Researcher: The target is a polyketide cyclase from Planotetraspora, or perhaps one domain of it, with this sequence: MSSPSLPEPVAAYLRAKRAHDSEGLVGTLTEDAVIIDDGNRHQGADAIRAWNDEASKKVRATYDVKEVKEAGGRTLVSVEVGGDFPGSPVVLGFEFTVDGDKISALTIAP
The binder is a nanobody, and its starting sequence is: QVQLQESGGGLVQAGGSLRLSCAASGNISSIYVVGWYRQAPGKEREFVAAIFRSGRTKYADSVKGRFTISRDNAKNTVYLQMNSLKPEDTAVYYCASTSTTYWGQGTQVTVSS

Backbone model:
């Protein structure tokens, strides 16, 4: 079974995430993009930058793509997240909505 | 920085139950994940269970079906309910929000046959 390739903005997001590069990460997003992380909402560049900076301070996690699916106009990526936390590594679902060449929404959940 | 403190250990007969508590000094809902580890004499520390901020849980295979981790945000406490205890569960139990940092004193669980 072959996996579909990642849309370019999704691939760019994951590269920035792996590099702990909050400016690069925000660059992949639309102006009013929304990220929901475990039910916590972060909207817009300033909030998302702050969220990503804080997460990187707590854990310099690794992100390993395990599976990619396309469903209903969304890109679902299973990502193995590793780091200095109990129960590491853990597989999380990243559900991206792409709008043109940028990401307009992302939900991260188990 | 939120501090975590273990309690609730004790001596129990095989087949019995204990409930461990992991009390946080601050807002426990701000912690991405809280987990339990254990270390028996002469053995390496091993992962037991974790609860994520989302409510997702993860268990070591050796405790699945017997242990339940839960969180009470109002009490700033994570619990480990340990049922059907076995002598092999004898260890010092630690709670932590990381897997590599300083550990507290832990709480001793001793399961007699």
């Amino acid at each position: 079974m072959s996996s579909p390739s990642l849309p370019e903005p999704v691939a760019a997001y994951l590269r920035a995430k792996r590099a702990h590069d909050s400016e690069g990460l925000v660059g992949t997003l639309t102006e009013d993009a929304v990220i929901i992380d475990d039910g916590n909402r972060h909207q817009g560049a300033d909030a998302i930058r702050a969220w990503n900076d804080e997460a990187s301070k707590k854990v310099r996690a690794t992100y390993d793509v395990k599976e990619v699916k396309e469903a209903g106009g969304r890109t679902l990526v299973s990502v193995e997240v590793g780091g200095d936390f109990p129960g590491s590594p853990v597989v999380l679902g990243f559900e991206f909505t792409v709008d043109g060449d940028k990401i307009s929404a992302l939900t991260i959940a188990p | 920085q939120v501090q975590l403190q273990e309690s609730g250990g004790g001596l129990v007969q095989a087949g019995g139950s204990l409930r461990l508590s992991c009390a946080a000094s601050g807002n426990i809902s701000s912690i991405y994940v809280v987990g339990w580890y254990r270390q028996a004499p002469g053995k390496e520390r091993e992962f037991v269970a974790a609860i994520f901020r989302s409510g997702r849980t993860k268990y070591a295979d050796s405790v699945k079906g017997r242990f339940t981790i839960s969180r009470d945000n109002a009490k700033n406490t994570v619990y480990l309910q340990m049922n059907s205890l076995k002598p092999e569960d004898t260890a010092v139990y630690y709670c932590a929000s990381t897997s590599t940092t300083y550990w507290g004193q832990g709480t001793q669980v001793t399961v007699s046959s």
Numbers run straight along each chain. What does the site look like?

Modeller: It is mostly loop, with a greasy centre at the target's Phe85, Pro86 and Gly87, flanked by Val90 and Pro110. Polar groups surround it: Asp38, Lys58 and Asp84. The starting nanobody places Phe52 on Phe85 and Val90, Ala50, Tyr37 and Phe47 on Pro86, and Ser99 and Thr100 on Asp84. Its own Lys58 hydrogen-bonds to the backbone of the target's Gly87 and Pro89. Both the structures and the verdicts on binding here are computed; no experiment has tested them.

Researcher: Take the third binding loop, CDR3, first. What happens with glutamate in place of Ala96 and tyrosine in place of Thr98?

Modeller: The modelled interface deteriorates badly, so the start remains the best design so far. Ala96 only grazes the target's Pro86, while Thr98 rests on Asp84. With both substitutions, the model finds no pose it can trust. Both new side chains are larger, and glutamate adds negative charge to a region that already holds Asp84, which may be part of the problem. The pair doesn't show which substitution matters more.

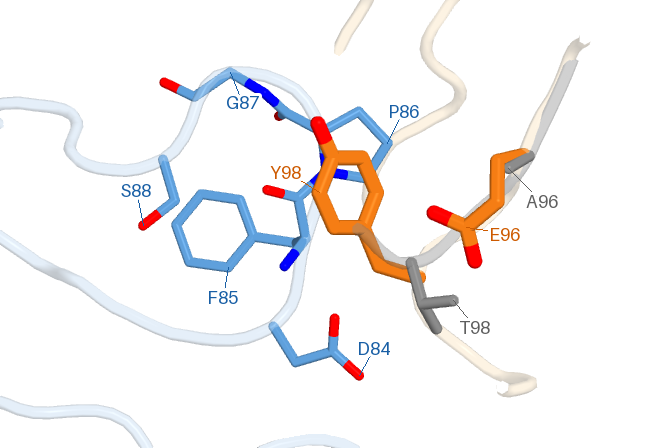
Close-up of glutamate at 96 and tyrosine at 98 (old side chains gray, new ones orange), with the target's Asp84, Phe85, Pro86, Gly87 and Ser88 in blue. Each close-up shows one of several predicted models, with close polar atoms joined by dashes; the description keeps to bonds found in a majority of the models.

Researcher: And histidine in place of Ser99, also in CDR3?

Modeller: That is expected to hurt, and the variant is dropped. Ser99 hydrogen-bonds to the target's Asp84 through both its backbone and its side chain. The histidine variant has no reliable pose in which to keep those bonds. A likely reason is size: histidine is much bulkier than serine.

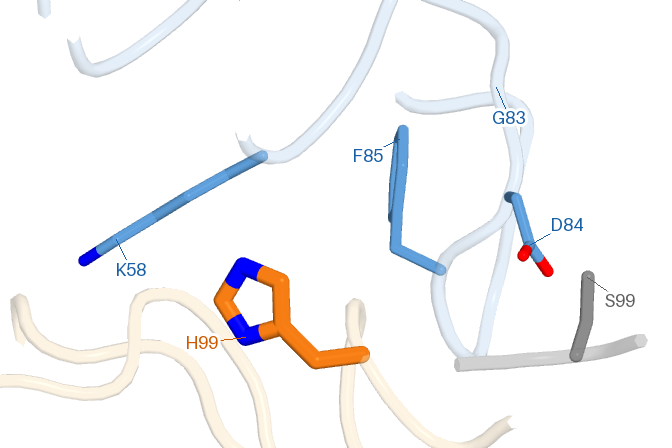
Close-up of histidine in place of Ser99, with the target's Lys58, Gly83, Asp84 and Phe85.

Researcher: What does serine do in place of Gly35, at the end of CDR1?

Modeller: It comes out far behind in the prediction and isn't kept. Gly35 has only a slight contact with the target's Pro86, so the contacts don't explain so large a loss. Serine does add a side chain where glycine has none, and the spot may lack room for it.

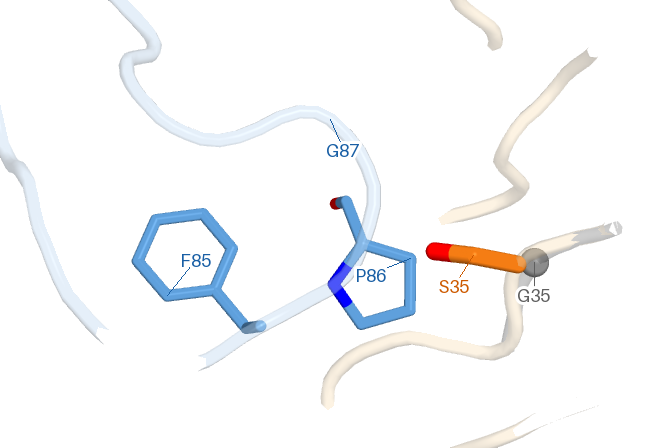
Close-up of serine in place of Gly35, with the target's Phe85, Pro86 and Gly87.

Researcher: Now CDR2: lysine in place of Ala50?

Modeller: A large predicted loss, so Ala50 stays. Alanine sits snugly against the target's Pro86, and with lysine no dependable pose remains. A long, charged side chain probably suits this nonpolar contact poorly.

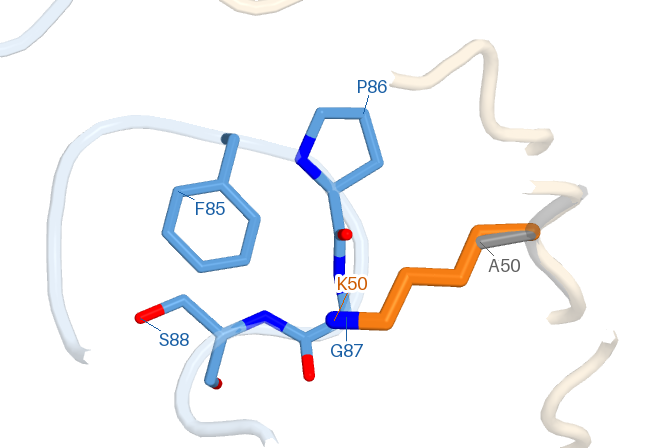
Close-up of lysine in place of Ala50, with the target's Phe85, Pro86, Gly87 and Ser88.

Researcher: Does asparagine in place of Arg53 change anything?

Modeller: Not noticeably; the two designs are computed to be about equal, and the best design so far stands. Arg53 has a slight contact with the target's Asn40, and Asn53 has a similarly slight one with Lys58. Elsewhere, Ser29 gains a backbone hydrogen bond to the target's Lys58 and Arg56 reaches Asp38, while Thr100 no longer rests on Asp84. These small shifts may roughly cancel.

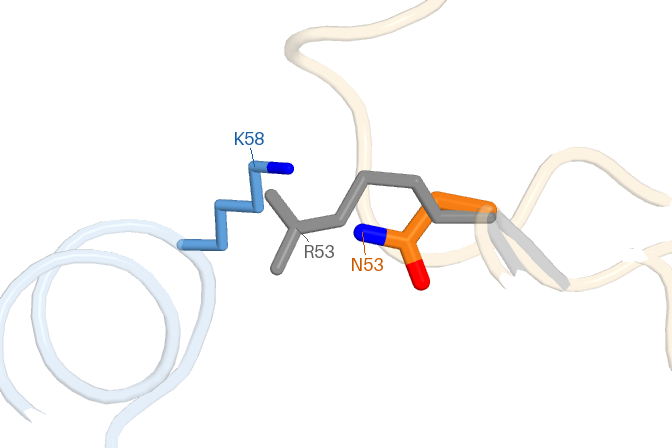
Close-up of asparagine in place of Arg53, with the target's Lys58.

Researcher: Next, a pair: aspartate in place of Tyr32 in CDR1, and asparagine in place of Thr100 in CDR3.

Modeller: The pair is computed to be unfavorable and is set aside. Tyr32 has no steady contact with the target, but Thr100 both hydrogen-bonds to Asp84 and rests against it. Neither new residue appears in a trustworthy pose. Losing the Thr100 contacts may contribute, though the two effects can't be separated.

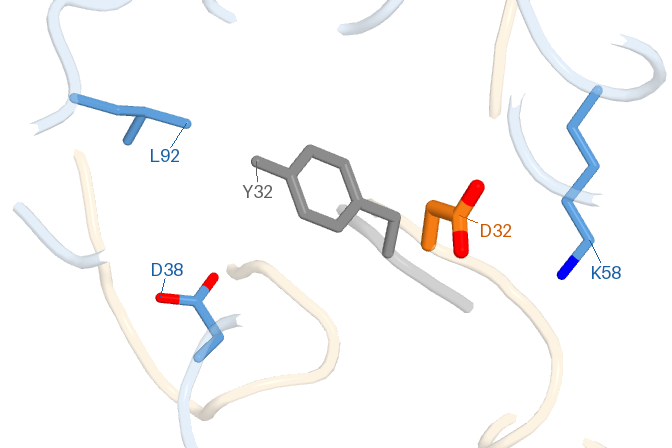
Close-up of aspartate in place of Tyr32, with the target's Asp38, Lys58 and Leu92.

Researcher: What about lysine in place of Phe52, in CDR2?

Modeller: The modelled interface deteriorates severely, and Phe52 is retained. Its ring covers the target's Phe85 and Val90. Lysine replaces that nonpolar surface with a charged chain, a plausible reason why no convincing pose survives.

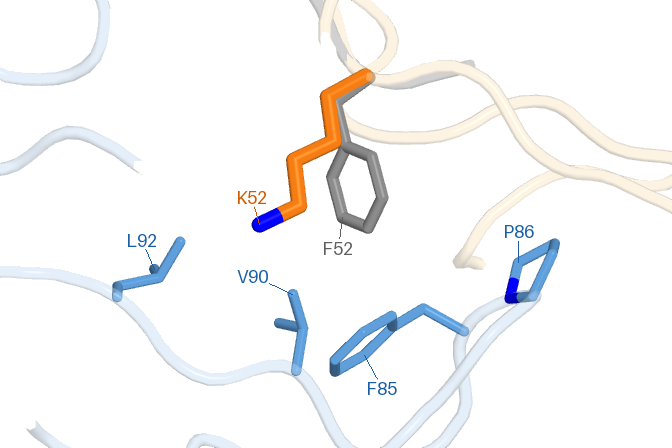
Close-up of lysine in place of Phe52, with the target's Phe85, Pro86, Val90 and Leu92.

Researcher: Back to position 96, with threonine in place of Ala96 and nothing else changed?

Modeller: No clear difference is predicted, so the variant isn't carried forward. Thr96 grazes the target's Pro86 just as alanine does, and the only listed loss is Thr100's packing against Asp84. Threonine is only modestly larger than alanine, which may be why it is tolerated.

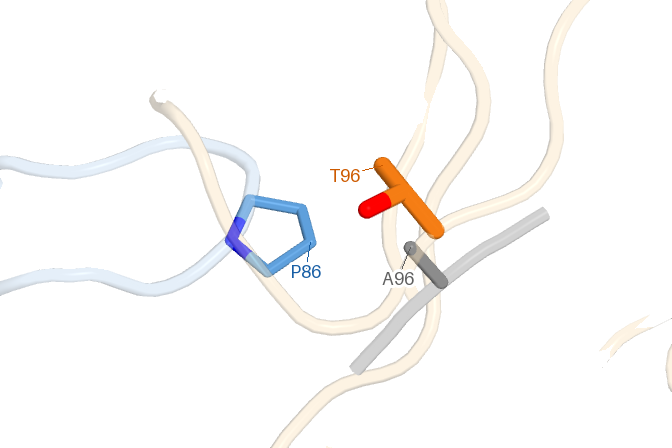
Close-up of threonine in place of Ala96, with the target's Pro86.

Researcher: And tryptophan in place of Val34 together with arginine in place of Ser97?

Modeller: This variant falls behind in the prediction and is rejected. Val34 has a minor contact with the target's Pro86, and Ser97 has minor ones with Asp84, Phe85 and Pro86. Neither replacement gets a reliable pose. Both add considerable bulk, which may be what the interface can't absorb, but the blame can't be divided.

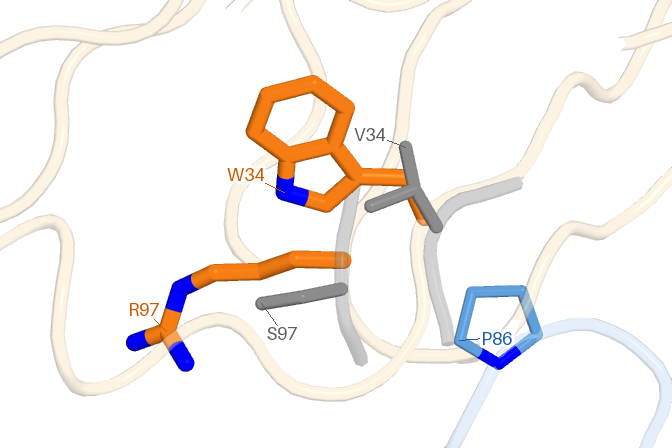
Close-up of tryptophan in place of Val34 and arginine in place of Ser97, with the target's Pro86.

Researcher: Then glutamine in place of Ser97 by itself?

Modeller: It is expected to hurt a great deal, so Ser97 stays. This variant isolates the position: a longer side chain is enough to cost the model its pose, even without a charge. The old contacts are slight, so they don't account for the size of the loss; crowding is a possible cause.

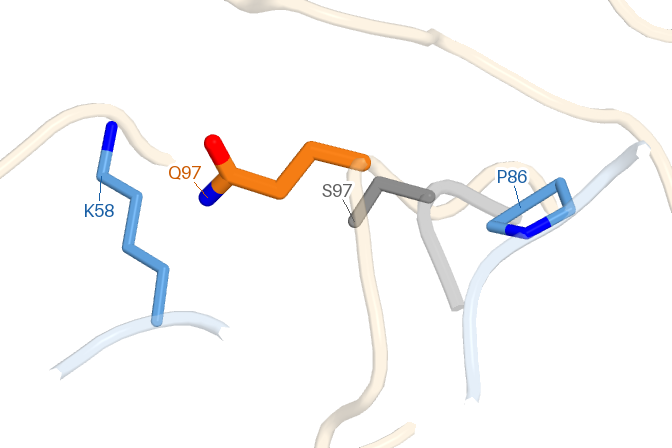
Close-up of glutamine in place of Ser97, with the target's Lys58 and Pro86.

Researcher: Does tyrosine in place of Ser99 fare any differently from histidine?

Modeller: It also comes out behind, this time by a large margin, and is discarded. The serine's hydrogen bonds to the target's Asp84 again have no dependable replacement. Two bulky aromatic residues now fail here in the prediction, which fits a preference for something small.

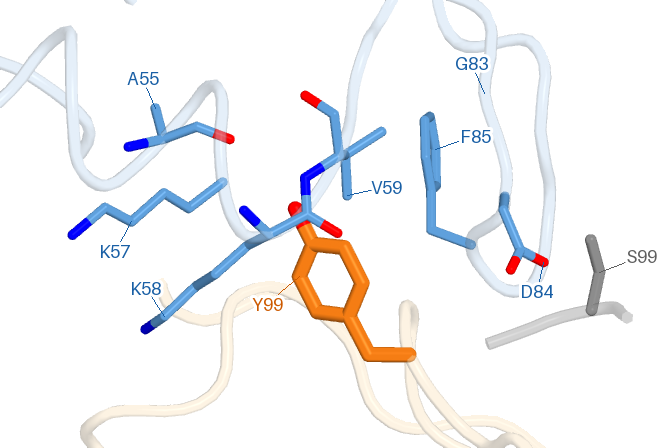
Close-up of tyrosine in place of Ser99, with the target's Ala55, Lys57, Lys58, Val59, Gly83, Asp84 and Phe85.

Researcher: Now proline in place of Val33 in CDR1, with tryptophan in place of Phe52.

Modeller: A large predicted gain, and this variant becomes the best design so far. Pro33 keeps the valine's contacts with the target's Phe85 and Pro86. Trp52 still covers Val90, though it no longer packs against Phe85. Nearby, Ile31 reaches the target's Trp51 and Ala55, and Ser54 makes a backbone hydrogen bond to Asp38, while Thr98 and Thr100 stop packing against Asp84. Tryptophan's larger aromatic surface may help, but the two substitutions aren't tested apart.

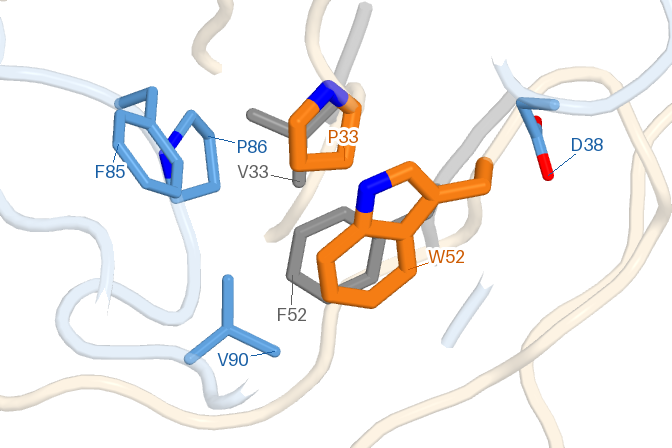
Close-up of tryptophan in place of Phe52 and proline in place of Val33, with the target's Asp38, Phe85, Pro86 and Val90.

Researcher: On that design, what does phenylalanine do in place of Arg56, in CDR2?

Modeller: It comes out ahead, and it is carried forward. Both residues pack against the target's Pro110, but an aromatic ring is probably a better match for proline than a charged chain. Trp52 now also reaches Gly87 and Pro110, and Ser29 gains a backbone hydrogen bond to Asn40. In exchange, Ile31 lets go of Trp51 and Ala55, and Tyr32 loses a hydrogen bond to the backbone of Ala55.

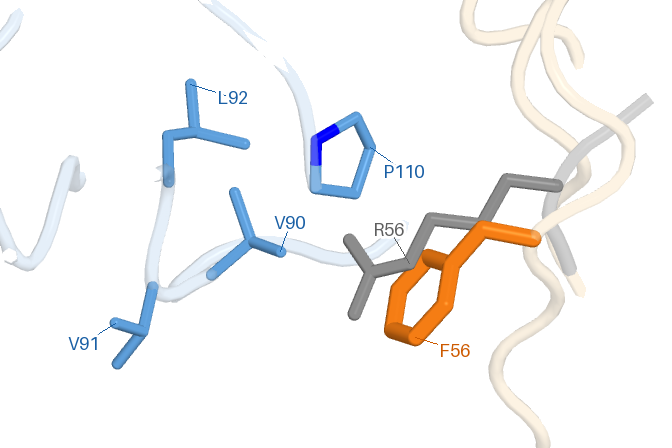
Close-up of phenylalanine in place of Arg56, with the target's Val90, Val91, Leu92 and Pro110.

Researcher: And tyrosine in place of Phe56?

Modeller: The prediction barely separates the two, so Phe56 stays for now. Tyrosine also packs against the target's Pro110. Both are aromatic and similar in size, which fits the tie.

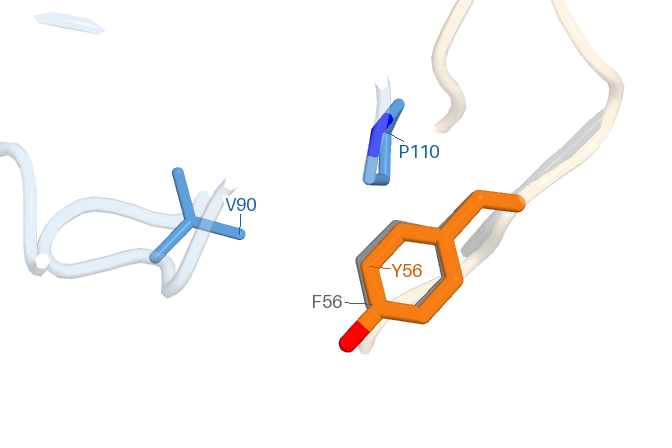
Close-up of tyrosine in place of Phe56, with the target's Val90 and Pro110.

Researcher: What about methionine in place of Phe56, along with phenylalanine in place of Ser97?

Modeller: That is computed to be highly unfavorable and goes no further. Met56 still packs against the target's Pro110, and Ser99 and Thr100 even gain hydrogen bonds to Asp84. However, Trp52 loses Pro110, and Thr98 loses Val59 and Phe85. The contact list alone doesn't explain so large a drop. Bulk at position 97 is a suspect, since glutamine alone does badly there, but methionine's share is unknown.

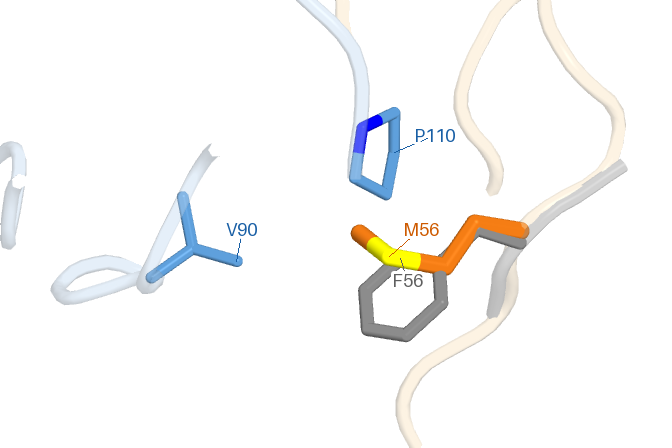
Close-up of methionine in place of Phe56, with the target's Val90 and Pro110.

Researcher: Try asparagine in place of Ser54, with tyrosine in place of Phe56.

Modeller: The modelled interface improves, and this variant takes over as the best design so far. Asn54 keeps the backbone hydrogen bond to the target's Asp38 and adds packing against Pro110, where Tyr56 also sits. Tyrosine alone makes no clear difference, so the gain seems to depend on asparagine, either by itself or in partnership with Tyr56. Its larger side chain may help it reach Pro110.

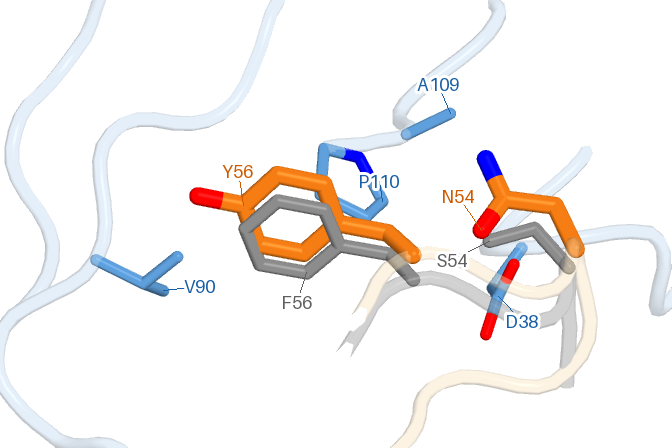
Close-up of asparagine in place of Ser54 and tyrosine in place of Phe56, with the target's Asp38, Val90, Ala109 and Pro110.

Researcher: And phenylalanine in place of Trp52, with serine in place of Asn54?

Modeller: A large predicted loss, so both residues stay. Trp52 spans the target's Asp38, Gly87, Val90 and Pro110, whereas Phe52 covers only Phe85 and Val90. Ser54 keeps its backbone bond to Asp38 but loses Pro110. Arg53 also gives up its contacts with Gly39. Ser54 sits comfortably beside Trp52 and Tyr56 in an earlier variant, so much of the loss probably comes from the smaller ring at 52.

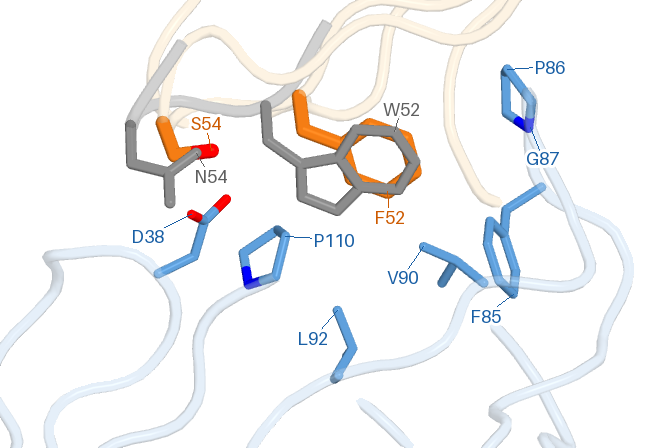
Close-up of phenylalanine in place of Trp52 and serine in place of Asn54, with the target's Asp38, Phe85, Pro86, Gly87, Val90, Leu92 and Pro110.

Researcher: Which design stands at the end?

Modeller: The one with Pro33, Trp52, Asn54 and Tyr56, which is predicted to be far better than the start. Its sequence is: QVQLQESGGGLVQAGGSLRLSCAASGNISSIYPVGWYRQAPGKEREFVAAIWRNGYTKYADSVKGRFTISRDNAKNTVYLQMNSLKPEDTAVYYCASTSTTYWGQGTQVTVSS

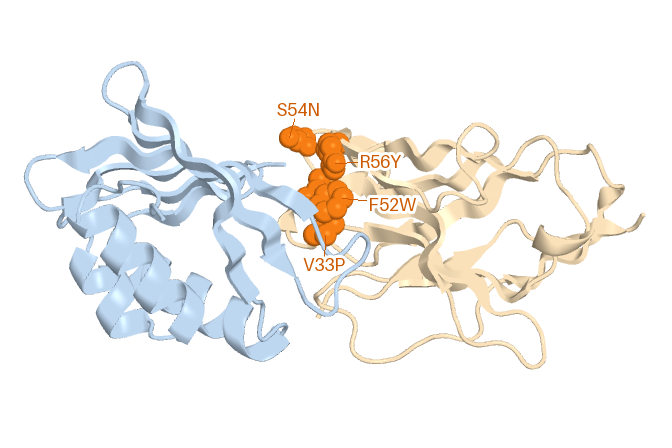
The whole complex, target pale blue and binder pale orange, with the side chains that differ from the start as orange spheres.

Researcher: So what does this target want from a binder?

Modeller: The predictions favor a broad aromatic surface from CDR2 over the target's Gly87, Val90 and Pro110. Tryptophan looks best at 52, and lysine there is strongly disfavored. Position 56 favors an aromatic ring, phenylalanine or tyrosine, over arginine; methionine is tested only beside a second change. Asparagine suits 54, at least with Tyr56.

Around Pro86, small residues are favored: Ala50 over lysine, and Gly35 over serine. Position 96 accepts alanine or threonine. In CDR3, serine is the safest choice at 97 and 99, where every larger residue tried falls behind, though some come in pairs.

Some questions stay open. Proline at 33 is never separated from Trp52. Arg53 is replaceable in the starting design, but in the last one it bonds with Asp38, Gly39 and Asn40, and asparagine isn't retested there. The binder's Tyr37, Phe47 and Lys58 keep their contacts with Pro86, Gly87 and Pro89 throughout the best designs, so keeping them is sensible, though no variant tests them.